# Fitting a minibinder to a PepSY-like protein

How does a small protein cover a β-sheet where greasy side chains lie among charged ones? Burying the former is favorable, but the latter need partners if they lose their water. That is the problem posed by our target, a beta-lactamase-inhibitor-like, PepSY-like protein from Bacteroidota.

Target: MKKIFLGLLAATVLWSCNFLNKGYQDSESFKELKEELIKKFGKDAYYTSFTIANDKNATIVSVTETDNPSSLKMAEWMKLNGVWKQNADVTLEVSEGSKAEDFMFQLDKTMNMELLGKLVDEAKQKVISEKNIKEVNVKMVSFSAPDDGDFSHAQYYIIIEPKQGGTDFKFSYNLDGTLAKFDY

Starting binder: DEDDDDEIEEIIEEIVDELLPMVLDRRGVIRERRRERNENGGSPVRRHYPNDSEEQLRKFLYDFVKEEA

Predicted complex (target, then binder):
């Protein structure tokens, strides 16, 4: 019965076409990514780093997370093509008198994934309208816990690139969603 | 058929070459800010990666892309 096997091949091709479309290019995809992170790492997971990096042929999501901040042990993970792998063990050093969780963030408490998706939409539109660029891609999105534990100045970082090439457009947004820096 | 293997490896290397600097830049920015603060005082937190090696990250990324390609 080779016809069932051919059906599986067709499904695999459809998956490949979806991956050829750049990942995390709109706010809906960020909502889906949040749900995936919660499913993978738990609703109460702590993070020090979140990065999306896009290339024309691949999308990587990288996070550094822990279930137990006081253990001082974290894991760095990468997602590629629907698959998560741990690439590193990370050890924290925290000065005496400090709590490790003060140097970490949680989804929906500090780092707002849905706001970040909205900011990606806004950044893309700003480049399209202000620079007369027909089509753009999200090249990178990043959020990192500040090393001093002061989240009042933490920022979302977004890089937008023109599809036809040219300079990168770099955005920094405050936690409240206001634009802090636009550099190109 | 021999050209196919060379083309696949070249595509993988191109992907790694574009992605690796973006990941390393985020790590490097954090280290540079921490170093600057240390001239005036220590940072309350440091993140220690085992084998703080760009070579290991490149190898991991290459193998990961190759496996999923």
């Amino acid at each position: 019965m080779k016809k069932i096997f051919l059906g599986l091949l067709a499904a695999t091709v459809l998956w490949s076409c979806n991956f050829l479309n750049k990942g995390y290019q709109d706010s809906e995809s960020f909502k889906e990514l949040k749900e995936e992170l919660i499913k993978k790492f738990g609703k109460d997971a702590y993070y020090t780093s979140f990065t999306i990096a896009n290339d024309k042929n691949a999308t990587i999501v990288s996070v550094t997370e822990t279930d137990n901040p006081s253990s001082l042990k974290m894991a760095e993970w990468m997602k590629l093509n629907g698959v998560w792998k741990q690439n590193a063990d990370v050890t924290l050093e925290v000065s005496e008198g400090s709590k490790a969780e003060d140097f970490m963030f949680q989804l929906d408490k500090t780092m707002n994934m849905e706001l970040l998706g909205k900011l990606v939409d806004e950044a893309k539109q700003k480049v399209i309208s202000e620079k007369n660029i027909k089509e753009v891609n999200v090249k990178m999105v990043s959020f990192s816990a500040p090393d001093d534990g002061d989240f009042s100045h933490a920022q979302y970082y977004i890089i937008i690139e023109p599809k036809q090439g040219g300079t990168d457009f770099k955005f920094s947004y405050n936690l409240d969603g206001t634009l802090a820096k636009f550099d190109y | 058929d021999e050209d196919d293997d060379d083309e696949i490896e070249e595509i993988i290397e191109e992907i790694v070459d574009e992605l690796l600097p973006m990941v390393l830049d985020r790590r490097g920015v954090i280290r540079e800010r921490r170093r600057e603060r240390n001239e005036n005082g220590g940072s309350p937190v440091r993140r220690h990666y085992p084998n703080d090696s760009e070579e290991q990250l490149r190898k991991f990324l290459y193998d990961f892309v190759k496996e999923e390609a």

The 69-residue binder meets the target with two helices and a short strand. Every structure and binding outcome here is computed, not measured. Substitutions are always in the binder, and each mutant is compared with the parent, the best design so far.

## F60D and F64W

Q: How do F60D and F64W change affinity for the target?

A: They probably lower it, and no reliable complex emerges. Both phenylalanines, on the second helix, lie against target M78 and K85. Aspartate may be too polar here, or tryptophan too bulky.

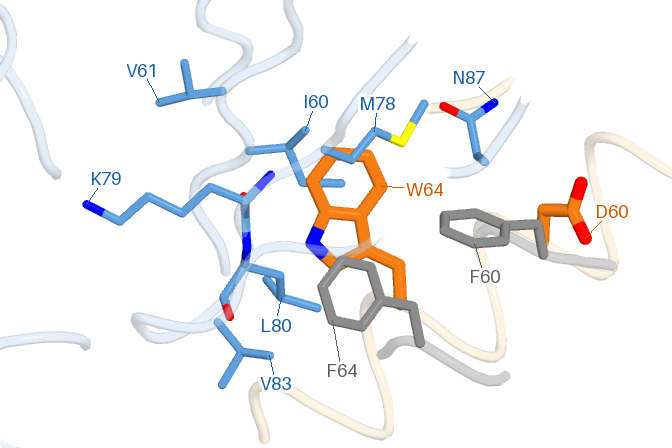
F60D and F64W overlaid on the parent's pose near target M78 and L80, with old side chains gray, new ones orange and target residues blue. Each close-up shows one of several predicted models, with close polar atoms joined by dashes; the text follows the consensus of the predictions, so the two can differ.

## L19I and F64H

Q: What is your best estimate for L19I with F64H?

A: Weaker binding, by this estimate, with no dependable pose. First-helix L19 touches target A53 and I60, while F64 covers target L80 and V83. Altered branching or a more polar ring could spoil either fit.

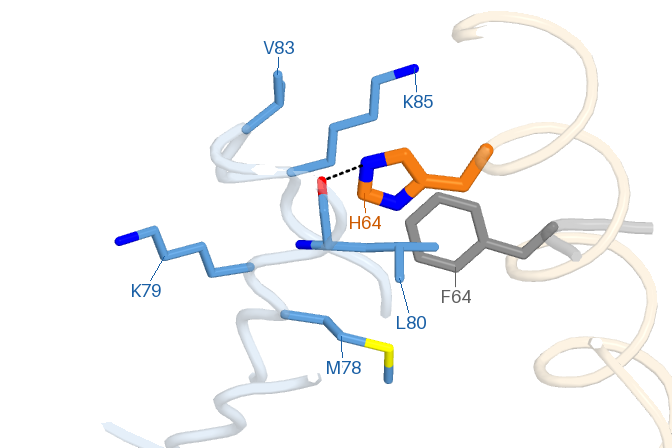
F64H beside target M78, L80 and V83.

## L19E and E68D

Q: Can L19E and E68D be regarded as beneficial?

A: No, they are predicted to be detrimental. E19 hydrogen-bonds to the backbone of target D55 but brings like charges together. On the second helix, the shorter D68 loses target L80, N81 and V83.

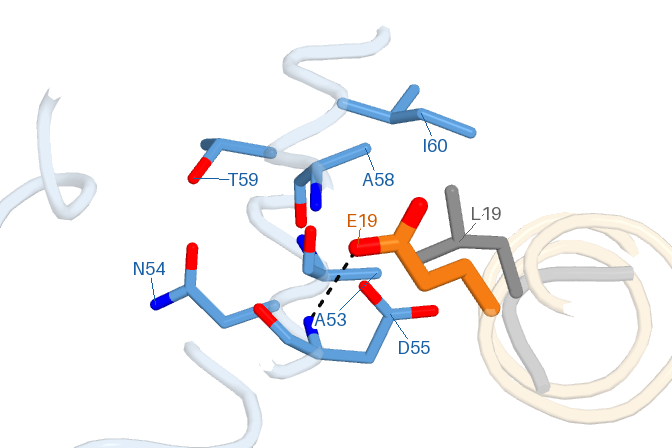
L19E beside target A53, D55 and I60.

## I15V and L57Q

Q: How do I15V and L57Q affect affinity?

A: They probably leave it about unchanged. V15 gives up first-helix contacts with target N57 and A58, while second-helix Q57 gains a hydrogen bond to target N87. These may offset each other, and the parent stays.

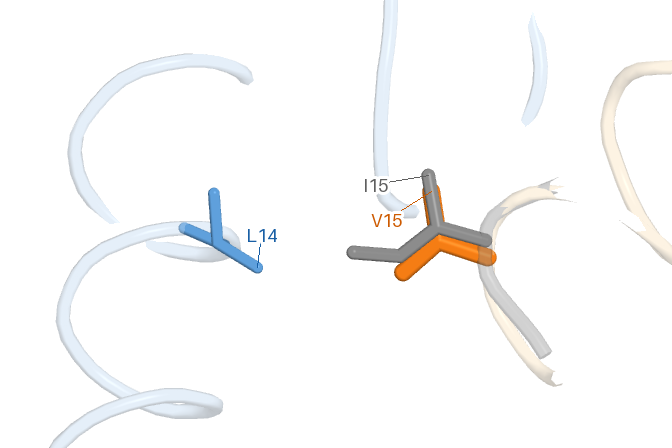
I15V near target L14, with the parent overlaid on the new pose.

## L61K and E68D

Q: Do L61K and E68D strengthen, weaken or preserve binding?

A: They weaken it, by this estimate, leaving the pose uncertain. Lysine puts charge where L61 meets the nonpolar target M78, and aspartate may lack the reach of E68.

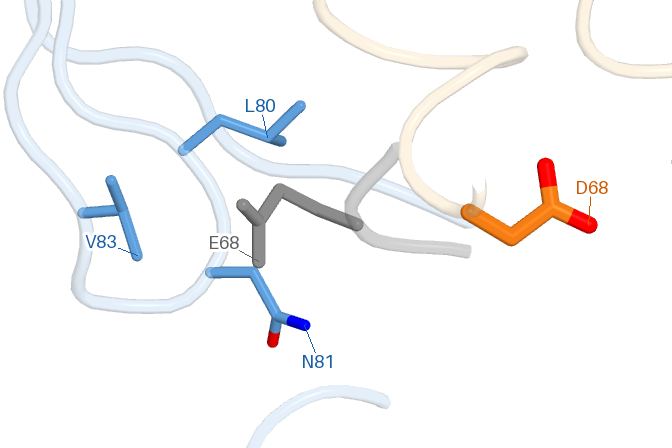
E68D overlaid on the parent's pose near target L80, N81 and V83.

## E14H, M22F, H48F and V65T

Q: Are E14H, M22F, H48F and V65T beneficial together?

A: No, the prediction is unfavorable. F22 adds contact with target I159, and strand residue F48 with target E93. However, H14 forfeits a salt bridge to target K56 and T65 only grazes target L80, which may outweigh those gains.

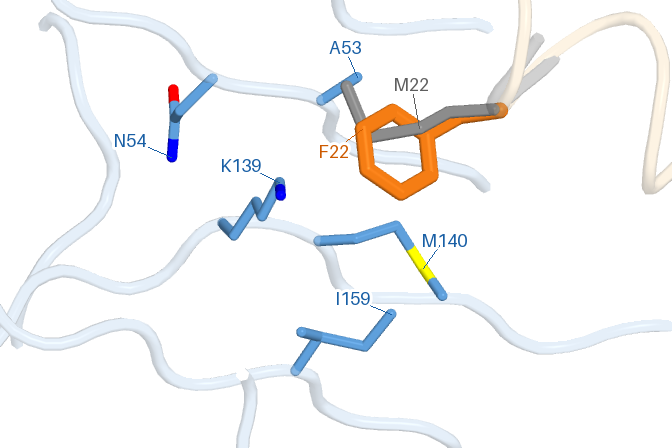
M22F among target A53, M140 and I159.

## E14N, I15V, L19R and R26K

Q: What do E14N, I15V, L19R and R26K do to affinity?

A: They probably lower it, and the binder finds no convincing placement. Asparagine cannot keep the salt bridge to target K56, and R19 brings charge toward target I60. With valine and lysine also changing the first helix, blame cannot be assigned.

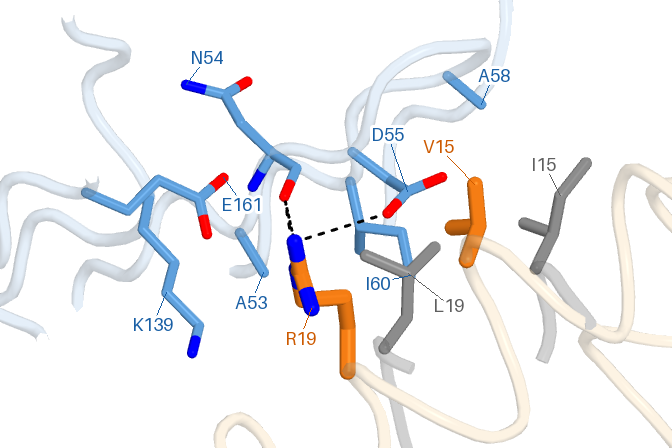
L19R and I15V with target A53, D55, A58 and I60.

## I15A and F64L

Q: What would you estimate for I15A with F64L?

A: Weaker predicted binding. A15 loses target A58, and L64 keeps target L80 and K85 but loses M78, K79 and V83. Smaller side chains seem to leave the surface underfilled.

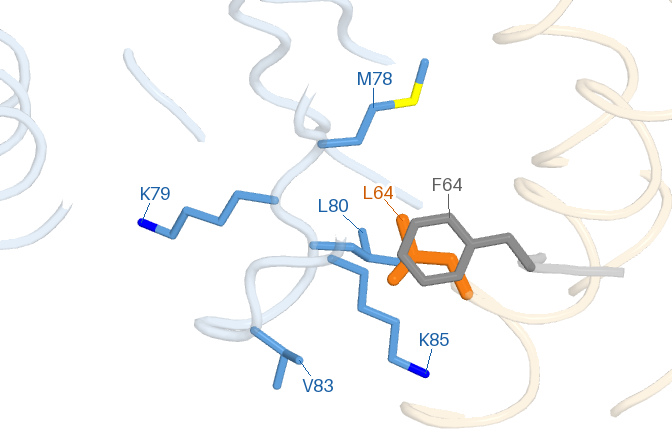
F64L beside target M78, L80, V83 and K85.

## E14D, M22Y, V23T and R37M

Q: Do E14D, M22Y, V23T and R37M help engage the target?

A: No, they are predicted to hinder it. Y22 and T23 keep their predecessors' neighbors, though T23 brings a hydroxyl toward target M78. D14 loses the bridge to target K56, and loop residue M37 drops a faint contact with target D147 and D148.

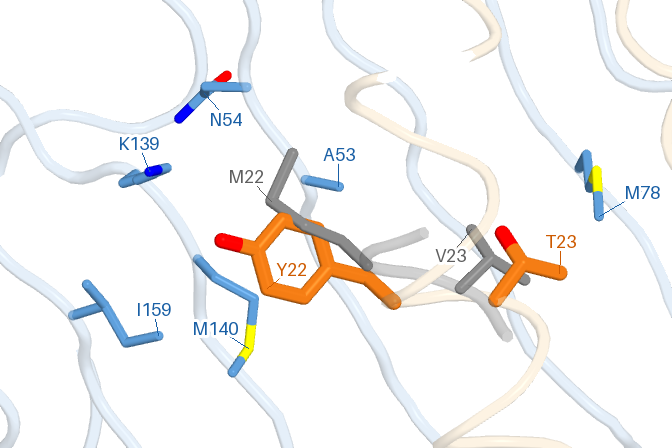
M22Y and V23T near target A53, M78 and M140.

## I15R and M22N

Q: How do I15R and M22N change affinity?

A: They probably lower it, with no trustworthy complex. I15 lies against target A58, and M22 against target A53 and M140. Polar replacements plausibly suit these surfaces poorly.

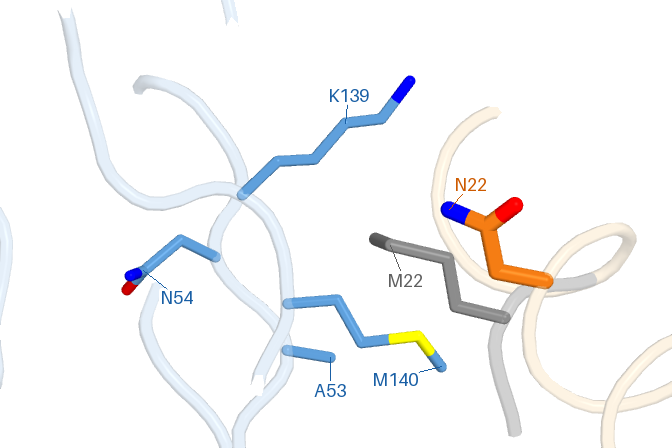
M22N overlaid on the parent's pose near target A53 and M140.

## E18K, P44D, F60M and L61I

Q: What is your estimate for E18K, P44D, F60M and L61I?

A: Binding is roughly preserved, by this estimate, so the parent stays. Loop residue D44 adds hydrogen bonds to target S95 and D147. K18 merely trades a like-charged neighbor, target D55, for another, K56. M60 leaves target M78 for L80, while I61 also reaches target I60.

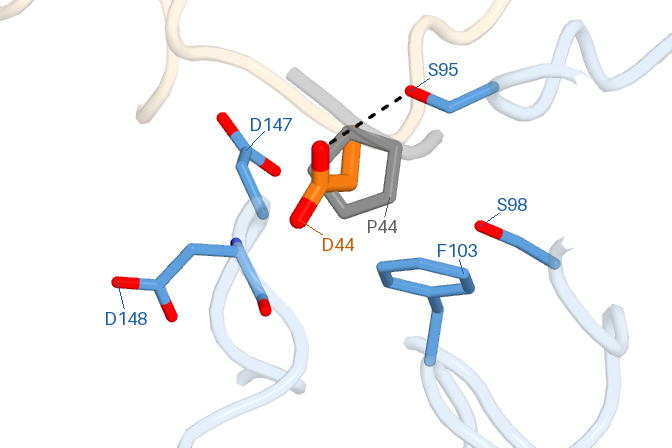
P44D beside target S95, F103 and D147.

## I30Q and P44D

Q: Can I30Q and P44D be regarded as beneficial?

A: Yes, they are predicted to be, and both are carried forward. Q30, like the isoleucine, only skims target S144 and D147. D44 adds hydrogen bonding to target S95, and binder V45 now pairs with the backbone of target D147. Replacing proline frees a backbone NH, which may help, though neither substitution is tested alone.

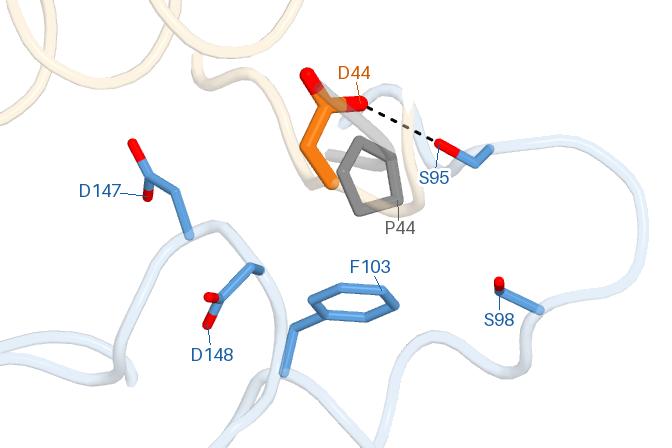
P44D with target S95, S98 and D147.

## R33F and R37H

Q: How do R33F and R37H affect affinity?

A: They probably lower it sharply. First-helix F33 gains target P146 and H37 meets target H153, but this parent's salt bridge from R37 to target D148 disappears. Binder M22 also loses target M140, so the damage may extend along the helix.

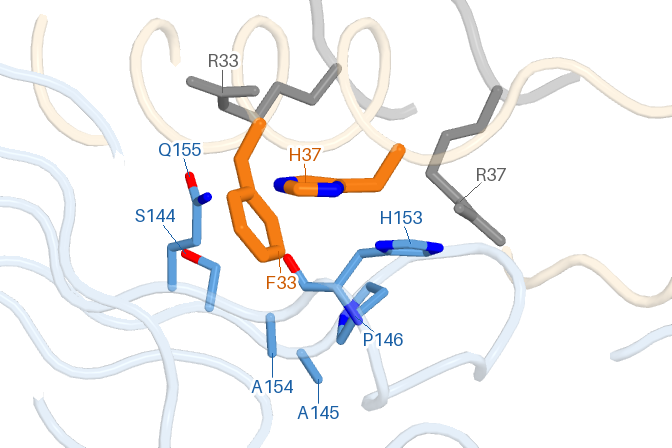
R37H and R33F near target P146 and H153, with the parent overlaid on the new pose.

## I11Y, R27L, R37Y and E68D

Q: Do I11Y, R27L, R37Y and E68D strengthen, weaken or preserve binding?

A: They weaken it, by this estimate. The binder shifts: Y11 reaches target G7 and A11, Y37 hydrogen-bonds to the backbone of target Q155, and D68 holds only target N81. The arginines' salt bridges to target E76 and D148 are gone, a plausible cost.

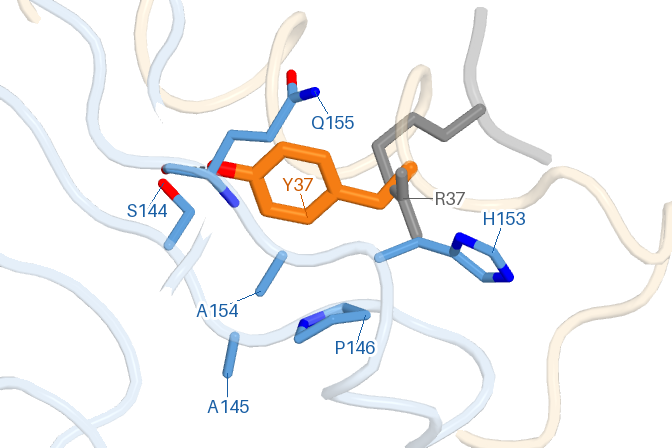
R37Y near target P146 and Q155, with the parent overlaid on the new pose.

## E18M and R26E

Q: Are E18M and R26E beneficial for engagement?

A: Yes, in the prediction, and this mutant becomes the parent. M18 removes a negative charge beside target D55 and rests against target N57 and A58. As the pose shifts, E26 leaves target M140 and hydrogen-bonds to target S62 and the A53 backbone. Relieved repulsion and new polar contacts may both contribute.

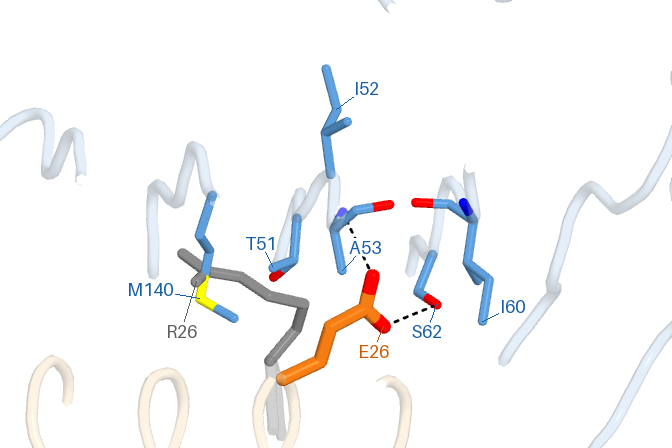
R26E among target T51, A53 and S62, with the parent overlaid on the new pose.

## V23M and F64V

Q: What do V23M and F64V do to affinity?

A: They probably lower it greatly, and no credible pose remains. Methionine may crowd target M78, which V23 touches, while valine probably cannot span target L80, V83 and K85 as the ring does.

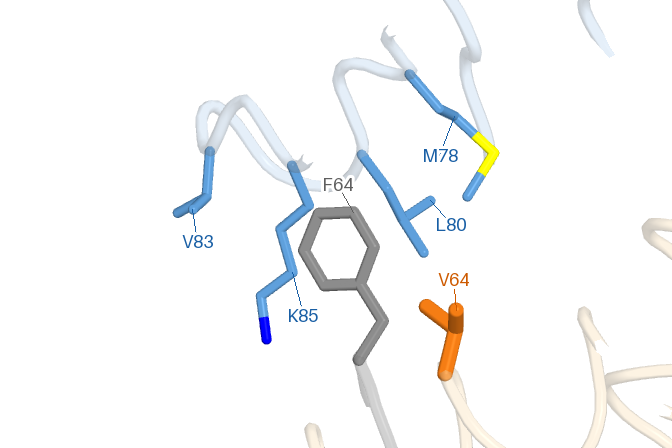
F64V beside target L80, V83 and K85.

## I15L, H48T, Y49K and E68L

Q: What is your best estimate for I15L, H48T, Y49K and E68L?

A: Stronger predicted binding, and all four are kept. K49 forms a salt bridge with target E76 while retaining contact with target V90. L68 exchanges a bridge to target K85 for nonpolar contact with target L80 and V83. L15 meets target L14, and T48 preserves backbone pairing with target T91. The credit belongs to the set.

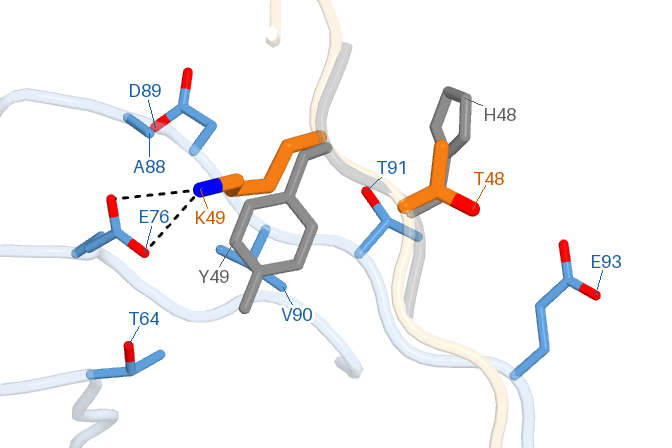
Y49K and H48T near target E76, V90 and T91.

## D1N and R33F

Q: Can D1N and R33F be regarded as beneficial?

A: No, they are predicted to be detrimental. Position 1 makes no lasting contact either way. F33 stays against target Y157 but cannot replace arginine's hydrogen bonds to target Q155 and S172, the likelier cause.

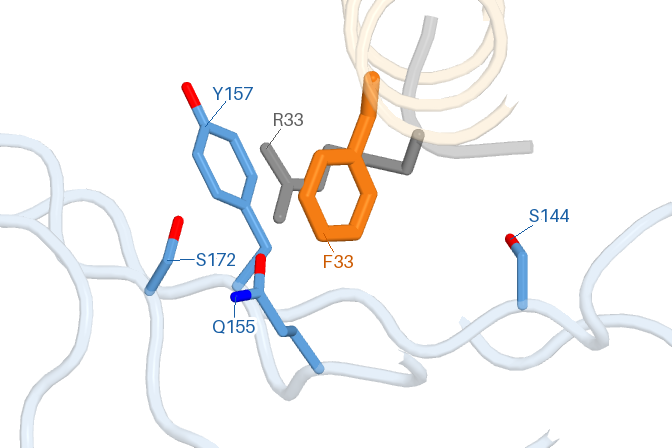
R33F beside target Q155, Y157 and S172.

## What this target wants

The best design carries I15L, E18M, R26E, I30Q, P44D, H48T, Y49K and E68L. It is predicted to bind far better than the start, through a confidently modelled interface.

Final binder: DEDDDDEIEEIIEELVDMLLPMVLDERGVQRERRRERNENGGSDVRRTKPNDSEEQLRKFLYDFVKELA

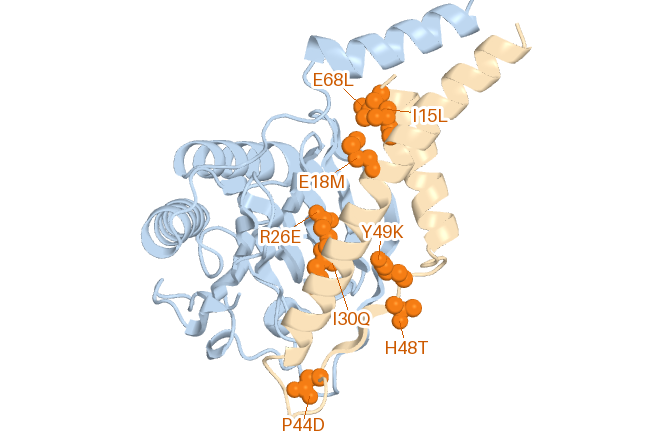
The final complex, with the target pale blue, the binder pale orange and substituted side chains as orange spheres.

The predictions favor nonpolar cover over target A58, I60, M78, L80 and V83, supplied by binder M18, L19, M22, V23, F60, L61, F64 and L68. Every mutant replacing L19, M22 or F64 fares worse, although always alongside other substitutions.

They also favor a binder strand, around positions 44 to 48, whose backbone pairs with target T91, E93 and S95. Polar side chains complete the fit: binder R27 and K49 meet target E76, binder R34 and R47 meet target D147, and binder E67 meets target K85. Binder E26, Q30 and R33 supply hydrogen bonds across the sheet.

The models argue against charge at binder position 19, a smaller side chain at 64, aspartate at 68, and trading hydrogen-bonded or salt-bridged arginines for nonpolar bulk.